# An antibody Fv against a Rhodococcus antitoxin domain

The site on this target is a polar loop set between helices, with positive and negative side chains only a few residues apart. Water already suits such groups well, so a binder that covers them has to supply replacement partners in the right places. The target is an antitoxin Xre/MbcA/ParS toxin-binding domain-containing protein from an unclassified Rhodococcus.

Target sequence: MDGTSTLPDHTILNRLQVALDAARRIGTRDTPDVAQTWFQGRNPALDNQPPAQLLRDANLDTVRDNIRDAATEFATNGT

Starting Fv: VH: QVQLQQSGAELVKPGASVKLSCKASGYVSPWSFFQWVKQRPGQGLEWIGEIQPGNGLTNYNQKFKGKATLTVDTSSSTAYMQLSSLTSEDSAVYYCANLYGTDMYWGQGTTLTVSS VL: DVVMTQTPLSLPVSLGDQASISCRSSQSLLRSNGNNSLHWYLQKPGQSPKLLIYKASNLASGVPDRFSGSGSGTDFTLKISRVEAEDLGVYFCSQENHFSSTFGGGTKLEIK

Predicted starting complex, target first:
């Protein structure tokens, strides 16, 4: 599958992969309410924007690393 | 795009409560925020708080905790703000807005007059 | 509490002039990601406020490029390169730390 850096950054597949990676980093696959709250809520590491809104609307090239880093920060600090 | 229609002007007595409404037409994302802002005559803007329609979560300006209560009815796409224990300091124009990402849509404002 | 101070309170201009409005916050608005949680709004006479600039320097949709925002930390500036009649009104800065907002007191841009 990957090795295809030529895929458009706005494709559904690429956005789903970022969402799944963020969910994996926050470690909540068995606690869907925590995952939903994290994706829907304002995130201070993401300029107070919800990760779900960014994953839907933003240019993925500009936000993907920020979303992944925010997920890692949440897993470490609960934020 | 979303358009916001706020309820009409209110004239109320001190000590009463009032509930202001803000009805959205068009699509309202569950990840948006209904925000409320106060503007007294000849003065600037004061942010009151916000509510997210998808989950009902609220954030309040500390100054308005206990004064304002925000709710949303997702079936009618209508946000509400209740103001309690009204005094003359509450006389103002109250705006609602809907924020989604960097897009912000404002209602027309509701004038509240608190007079004995 | 974050206090937002705008200067001047009133800015008389002639059409075509450059205008510059200052906003100062009592606390840094610079986030760890390098963005500033500072926004600018315009309220034209008889209208509700409208967002002009978000995160200090980004133009909102539909805002002409004669508007620009700059600054970081505690000091921010909004500039209009050539004022047009449609730019008249009251300009507000706002901050958005920790999911709450405060506004500056406003700057009225008016014809001298």

All structures and effects here come from computer prediction, and real binding may differ. Binder residues carry VH or VL and are numbered sequentially along each chain, while residues without a prefix belong to the target.

## The loop around target R42 and D47

In the starting design, VH E50 and VL E96 form salt bridges with R42, while VH F33 and VL F99 pack against it. D47 pairs with VL K55 and hydrogen bonds to VL N33 and VL N35. Each variant builds on the running best, initially this design.

VH Y27F, in CDR-H1, is expected to bind about as well as the start and is not kept. Either ring only grazes R56, so the tyrosine hydroxyl appears to contribute little.

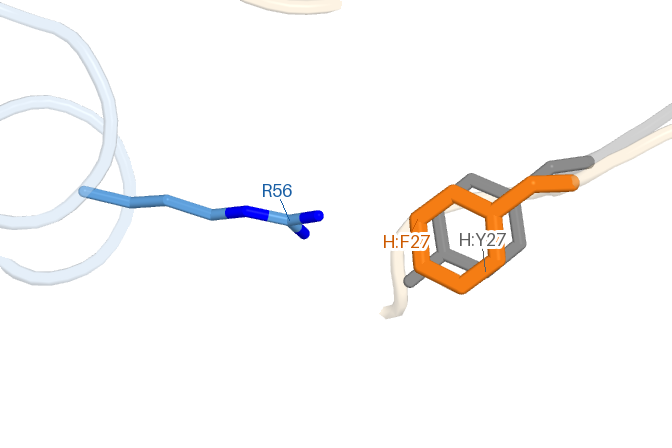
VH Y27F near target R56, with the old side chain gray, the new one orange and target residues blue. The close-ups each come from a single predicted structure, whose polar contacts are dashed; some don't hold up in repeat predictions, and the text doesn't count them.

The variant VH G101D with VL K55F/E96Y is expected to be a much weaker binder. It has no reliable pose, so only the old contacts offer clues. The VL mutations remove salt bridges to both D47 and R42, and aromatic rings cannot replace those charges. VH G101D also adds an acid where glycine lay near Q49 and Q53.

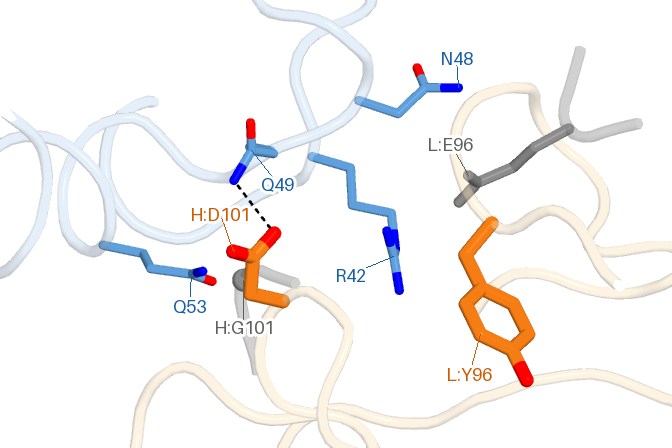
VH G101D and VL E96Y with target R42, N48, Q49 and Q53.

With VL R31S/N35K/F99L, the prediction is a weaker binder, again of uncertain placement. In the running best, VL R31 hydrogen bonds to N48 and the P44 backbone, and VL F99 lies against R42, P44 and N48. Shorter side chains may not reach these partners, and lysine may fit poorly where VL N35 met D47.

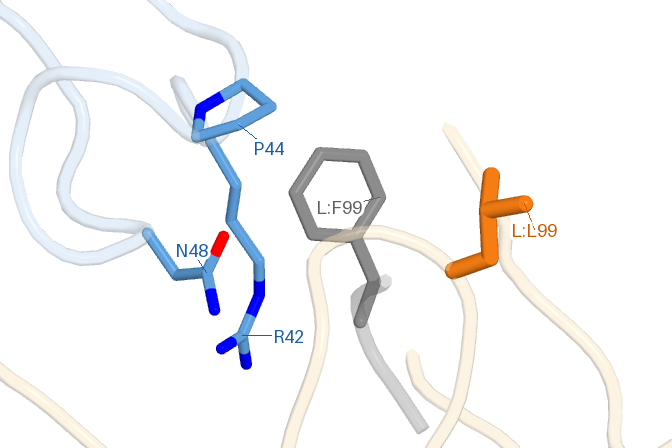
VL F99L with target R42, P44 and N48.

VH E50L/Y100G plus VL F99Y is also expected to be weaker, this time by a wide margin. No dependable complex emerges. Leucine cannot make the salt bridge to R42, and glycine gives up the VH Y100 packing on Q53 and D57 and its hydrogen bond to D57. These losses obscure any effect of the added hydroxyl at VL 99.

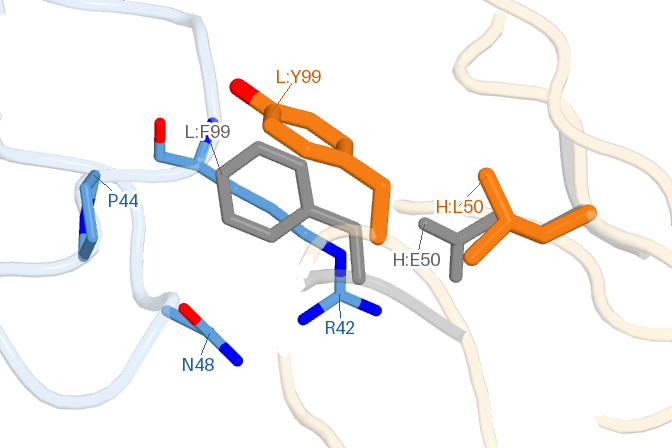
VL F99Y and VH E50L laid onto the earlier pose, with target R42, P44 and N48.

Combining VH E50Y with VL E96T gives what is expected to be a far weaker binder. Both acids that paired with R42 are gone, and the pose is unresolved. A covered arginine probably needs a countercharge, though the two mutations cannot be judged separately.

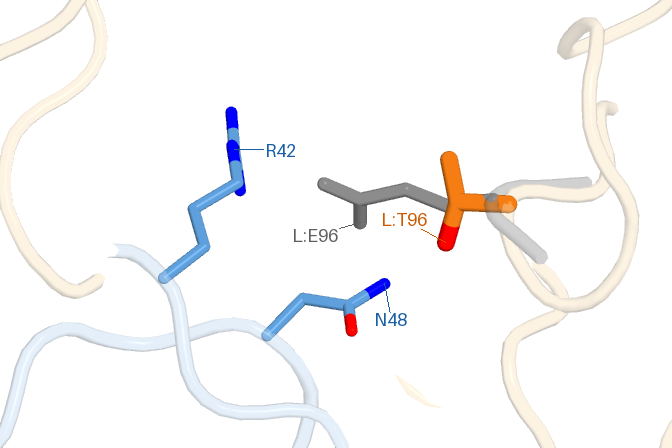
VL E96T laid onto the earlier pose, with target R42 and N48.

## CDR-H3 and CDR-L1 along the loop

VH L57F/L99Q with VL N97T is expected to be a stronger binder and becomes the running best. In CDR-H3, VH Q99 hydrogen bonds to R42, which leucine only brushed. An amide oxygen is a natural partner for arginine, so this may help, although no mutation is tested alone. VH F57 just reaches T37, and VL 97 has no steady contact before or after.

Elsewhere, VH E50 gains packing on R42 and VL R31 a salt bridge to D47. VL E96 loses its bridge to R42, and VL F99 lifts off R42 and P44, so those particular contacts seem replaceable.

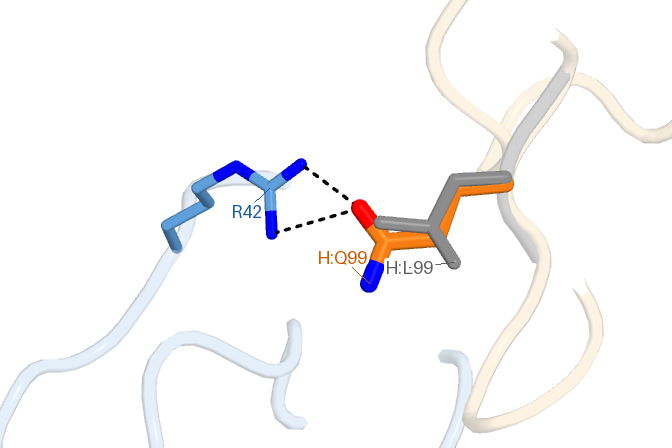
VH L99Q with target R42.

For VH D103K, expected binding is essentially unchanged, and the running best stands. Neither residue makes steady contact with the target, which may be why this CDR-H3 position tolerates a charge reversal.

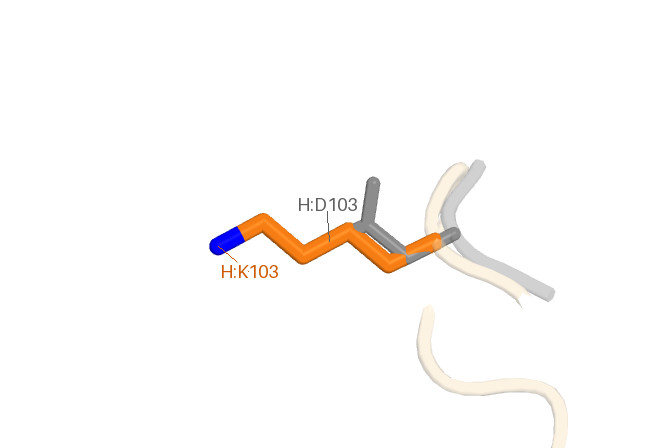
VH D103K, with no target residue close enough to draw.

A much weaker binder is expected from VH F33S/G101Y with VL R31K, which cannot be placed with confidence. Serine removes the ring that covered R42 and P50, while tyrosine adds bulk near Q49 and Q53. Lysine keeps the charge at VL 31 but lacks arginine's broad fan of hydrogen-bond donors. Any of these could matter.

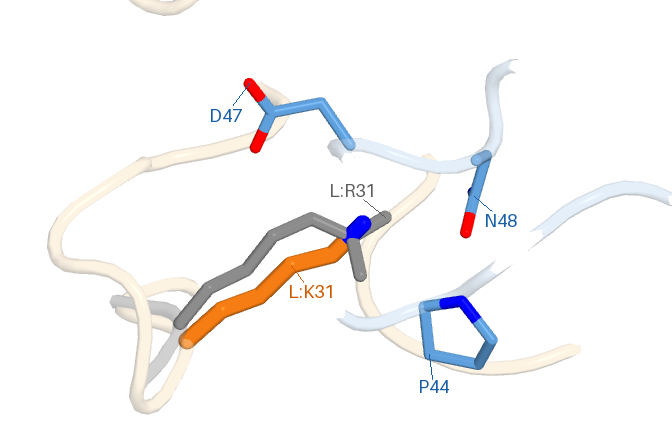
VL R31K laid onto the earlier pose, with target P44, D47 and N48.

VL R31Y on its own is expected to be a far weaker binder. The arginine engaged the P44 backbone, D47 and N48 at once, and the tyrosine variant finds no trustworthy pose. This isolates the position and suggests that a neutral ring is a poor substitute for a long, charged donor here.

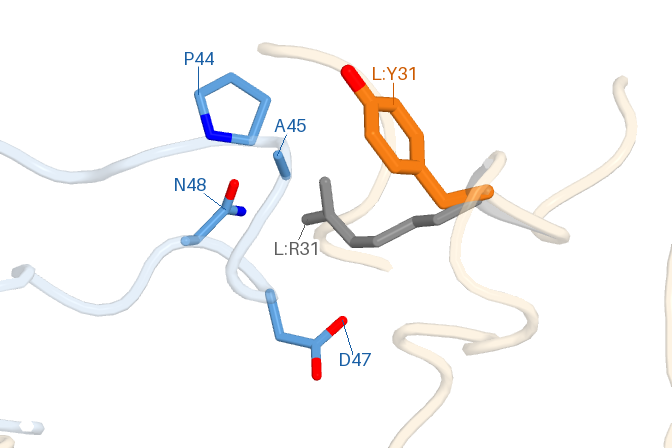
VL R31Y laid onto the earlier pose, with target P44, A45, D47 and N48.

## CDR-H2 and the helix end at target Q40

The single mutation VH Q52R is expected to be a stronger binder, and it is carried forward. Glutamine bonded to the Q40 backbone, whereas arginine bonds to both backbone and side chain. Its extra reach and donors plausibly suit the end of a helix, where carbonyls are often left unpaired.

The pose also shifts, so the gain may not be purely local. VH W31 now packs on P50, VH F33 and VH F57 reach G41, and VL R31 pairs with E73 instead of D47. VH Q99 loses its bond to R42, and VH Y100 loses its packing on Q53 and its bond to D57.

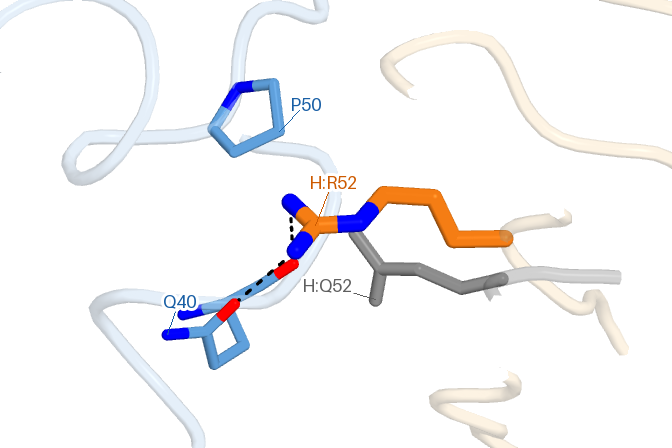
VH Q52R with target Q40 and P50.

VH R52Q/F57L together with VL R31T is expected to be much weaker than the new running best. The pose moves again. Glutamine keeps the Q40 backbone bond but loses the side-chain one, and leucine abandons the packing on T37, Q40 and G41. Threonine bonds to D47 but gives up the E73 salt bridge and the packing on P44 and A45. VH Q99 regains its bond to R42, apparently too little to compensate.

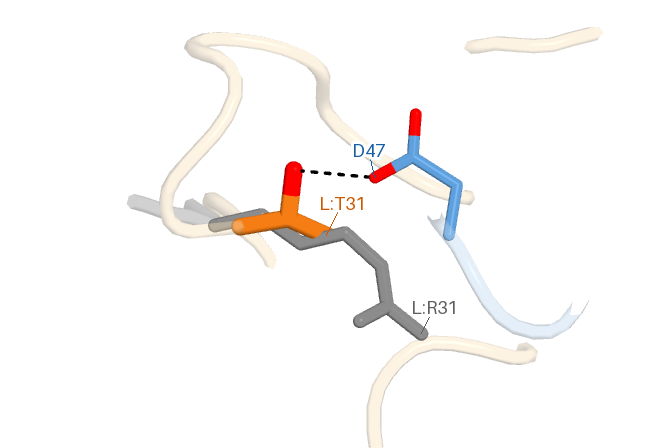
VL R31T with target D47, the old binder laid onto the new pose.

## CDR-L3 and the surrounding contacts

With VH T102L and VL H98V, the Fv is expected to be a stronger binder, and both mutations join the running best. VL H98 had no steady contact, but valine packs on T37, W38, F74 and T79. A compact, nonpolar side chain suits this partly aromatic patch. VH L102 packs on D47 and N48, which threonine only skimmed, so either mutation or both may be responsible.

VH W31 also gains a hydrogen bond to D57, VH Y100 gains one to Q53, and VL S32 packs on D69. Some loop contacts lapse, including those of VH Q99 and VH G101 with N48.

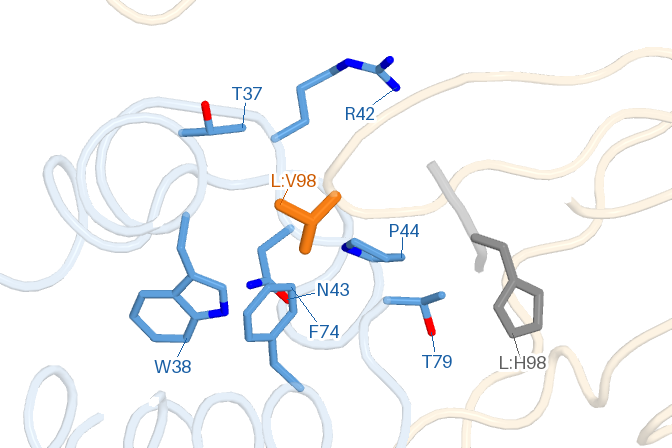
VL H98V with target T37, W38, F74, T79 and nearby loop residues, the old binder laid onto the new pose.

The expectation for VH F33L/E50D with VL R31Y is a weaker binder. Leucine still touches R42 but loses G41 and P50. The shorter aspartate keeps the R42 salt bridge without the packing. Tyrosine this time settles against P44, A45 and E73, yet cannot form arginine's salt bridge to E73. The bonds from VL N35 to D47 and VL S101 to R42 also disappear, although the VL S100 backbone gains one to R42.

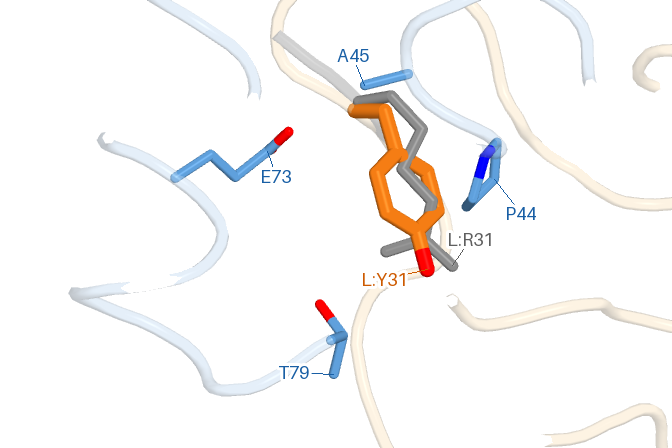
VL R31Y with target P44, A45, E73 and T79.

VH Q99E paired with VL T97Y is expected to be a far weaker binder, and its position on the target is unclear. VH Q99 was again bonded to and packed on R42, so an acid might seem attractive. However, VH E50 already supplies a countercharge, and another may be costly to bury. Alternatively, tyrosine may be too large where VL T97 rested on T79.

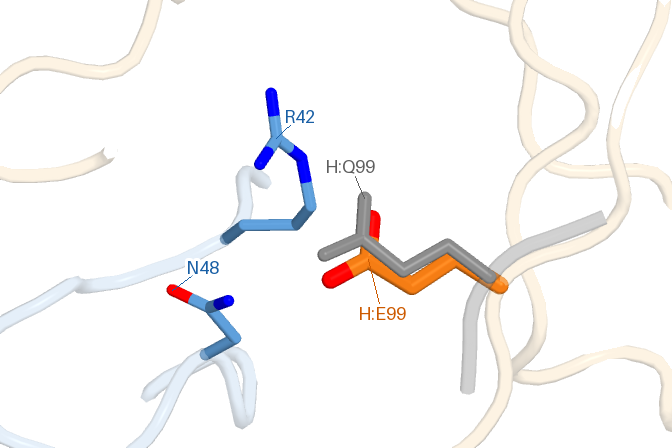
VH Q99E laid onto the earlier pose, with target R42 and N48.

For VH W31Y/L102T with VL F99H, a much weaker binder is again expected. No pose is reliable, but all three substitutions reduce nonpolar surface that was in use. VH W31 covered P50, A52 and Q53, VH L102 lay on D47 and N48, and VL F99 had come to rest on T37 and F74.

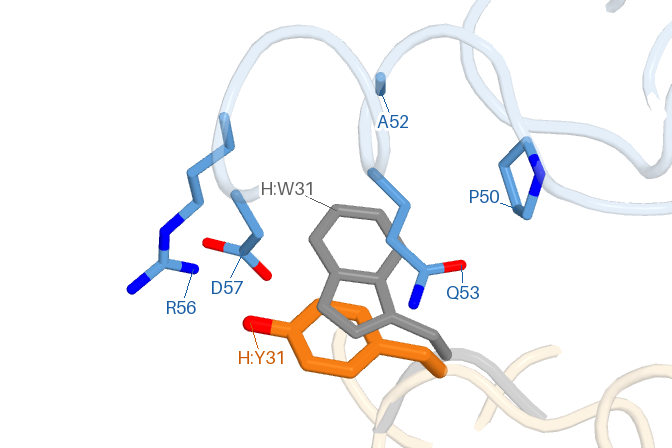
VH W31Y laid onto the earlier pose, with target P50, A52, Q53, R56 and D57.

VH F57V/N59R plus VL S32T is expected to be a far weaker binder, with no settled pose. Valine probably cannot span T37, Q40 and G41 as the ring did, and arginine adds bulk and charge where VH N59 grazed T37. VL S32 hydrogen bonded to E73 through both backbone and side chain, an arrangement that an extra methyl could crowd. The contacts do not single out a cause.

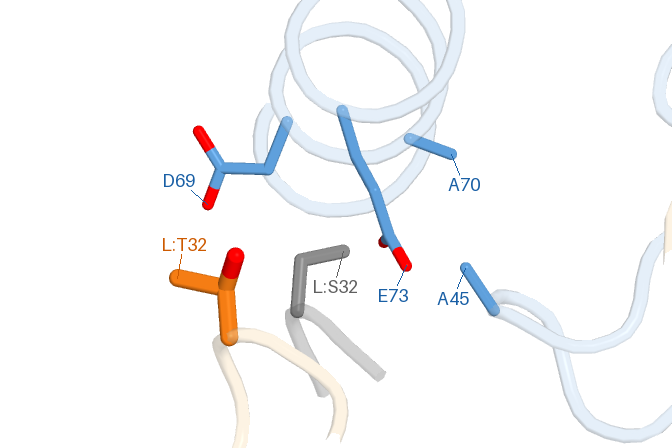
VL S32T laid onto the earlier pose, with target A45, D69, A70 and E73.

## The whole interface

The best design overall carries VH Q52R/L57F/L99Q/T102L and VL N97T/H98V. It is expected to be a much stronger binder than the start, and its interface is modelled with confidence.

Final Fv: VH: QVQLQQSGAELVKPGASVKLSCKASGYVSPWSFFQWVKQRPGQGLEWIGEIRPGNGFTNYNQKFKGKATLTVDTSSSTAYMQLSSLTSEDSAVYYCANQYGLDMYWGQGTTLTVSS VL: DVVMTQTPLSLPVSLGDQASISCRSSQSLLRSNGNNSLHWYLQKPGQSPKLLIYKASNLASGVPDRFSGSGSGTDFTLKISRVEAEDLGVYFCSQETVFSSTFGGGTKLEIK

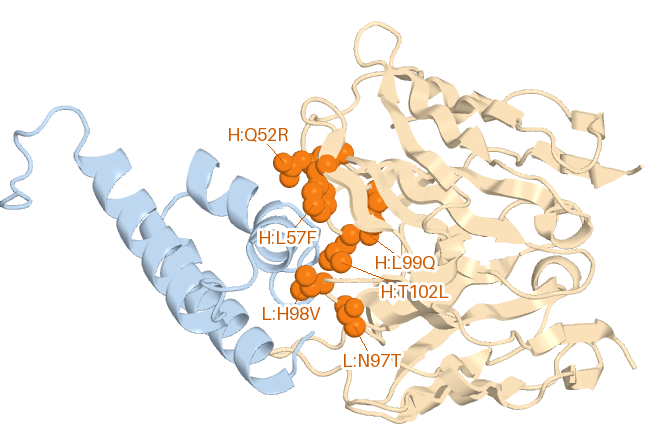
The final complex, with the target pale blue, the binder pale orange and side chains that differ from the start as orange spheres.

The predictions favor matching the loop's charges and packing around them. R42 takes a glutamate at VH 50, a neutral amide at VH 99 and a ring at VH 33. D47 takes lysine at VL 55, asparagines at VL 33 and VL 35, and leucine cover from VH 102. On either side, arginine at VH 52 bonds to Q40, while arginine at VL 31 and serine at VL 32 meet E73.

The favored nonpolar contacts are tryptophan at VH 31 over P50 and A52, phenylalanine at VH 57 against T37 and G41, and valine at VL 98 with phenylalanine at VL 99 on the patch around F74. VH 27 and VH 103 appear indifferent to the changes tried.

The clearest thing to avoid is exchanging VL R31 for tyrosine. Variants that strip the charged partners of R42 or D47, shrink the packing rings or enlarge VH G101 are also predicted to bind more weakly, though that evidence comes only from combined mutations.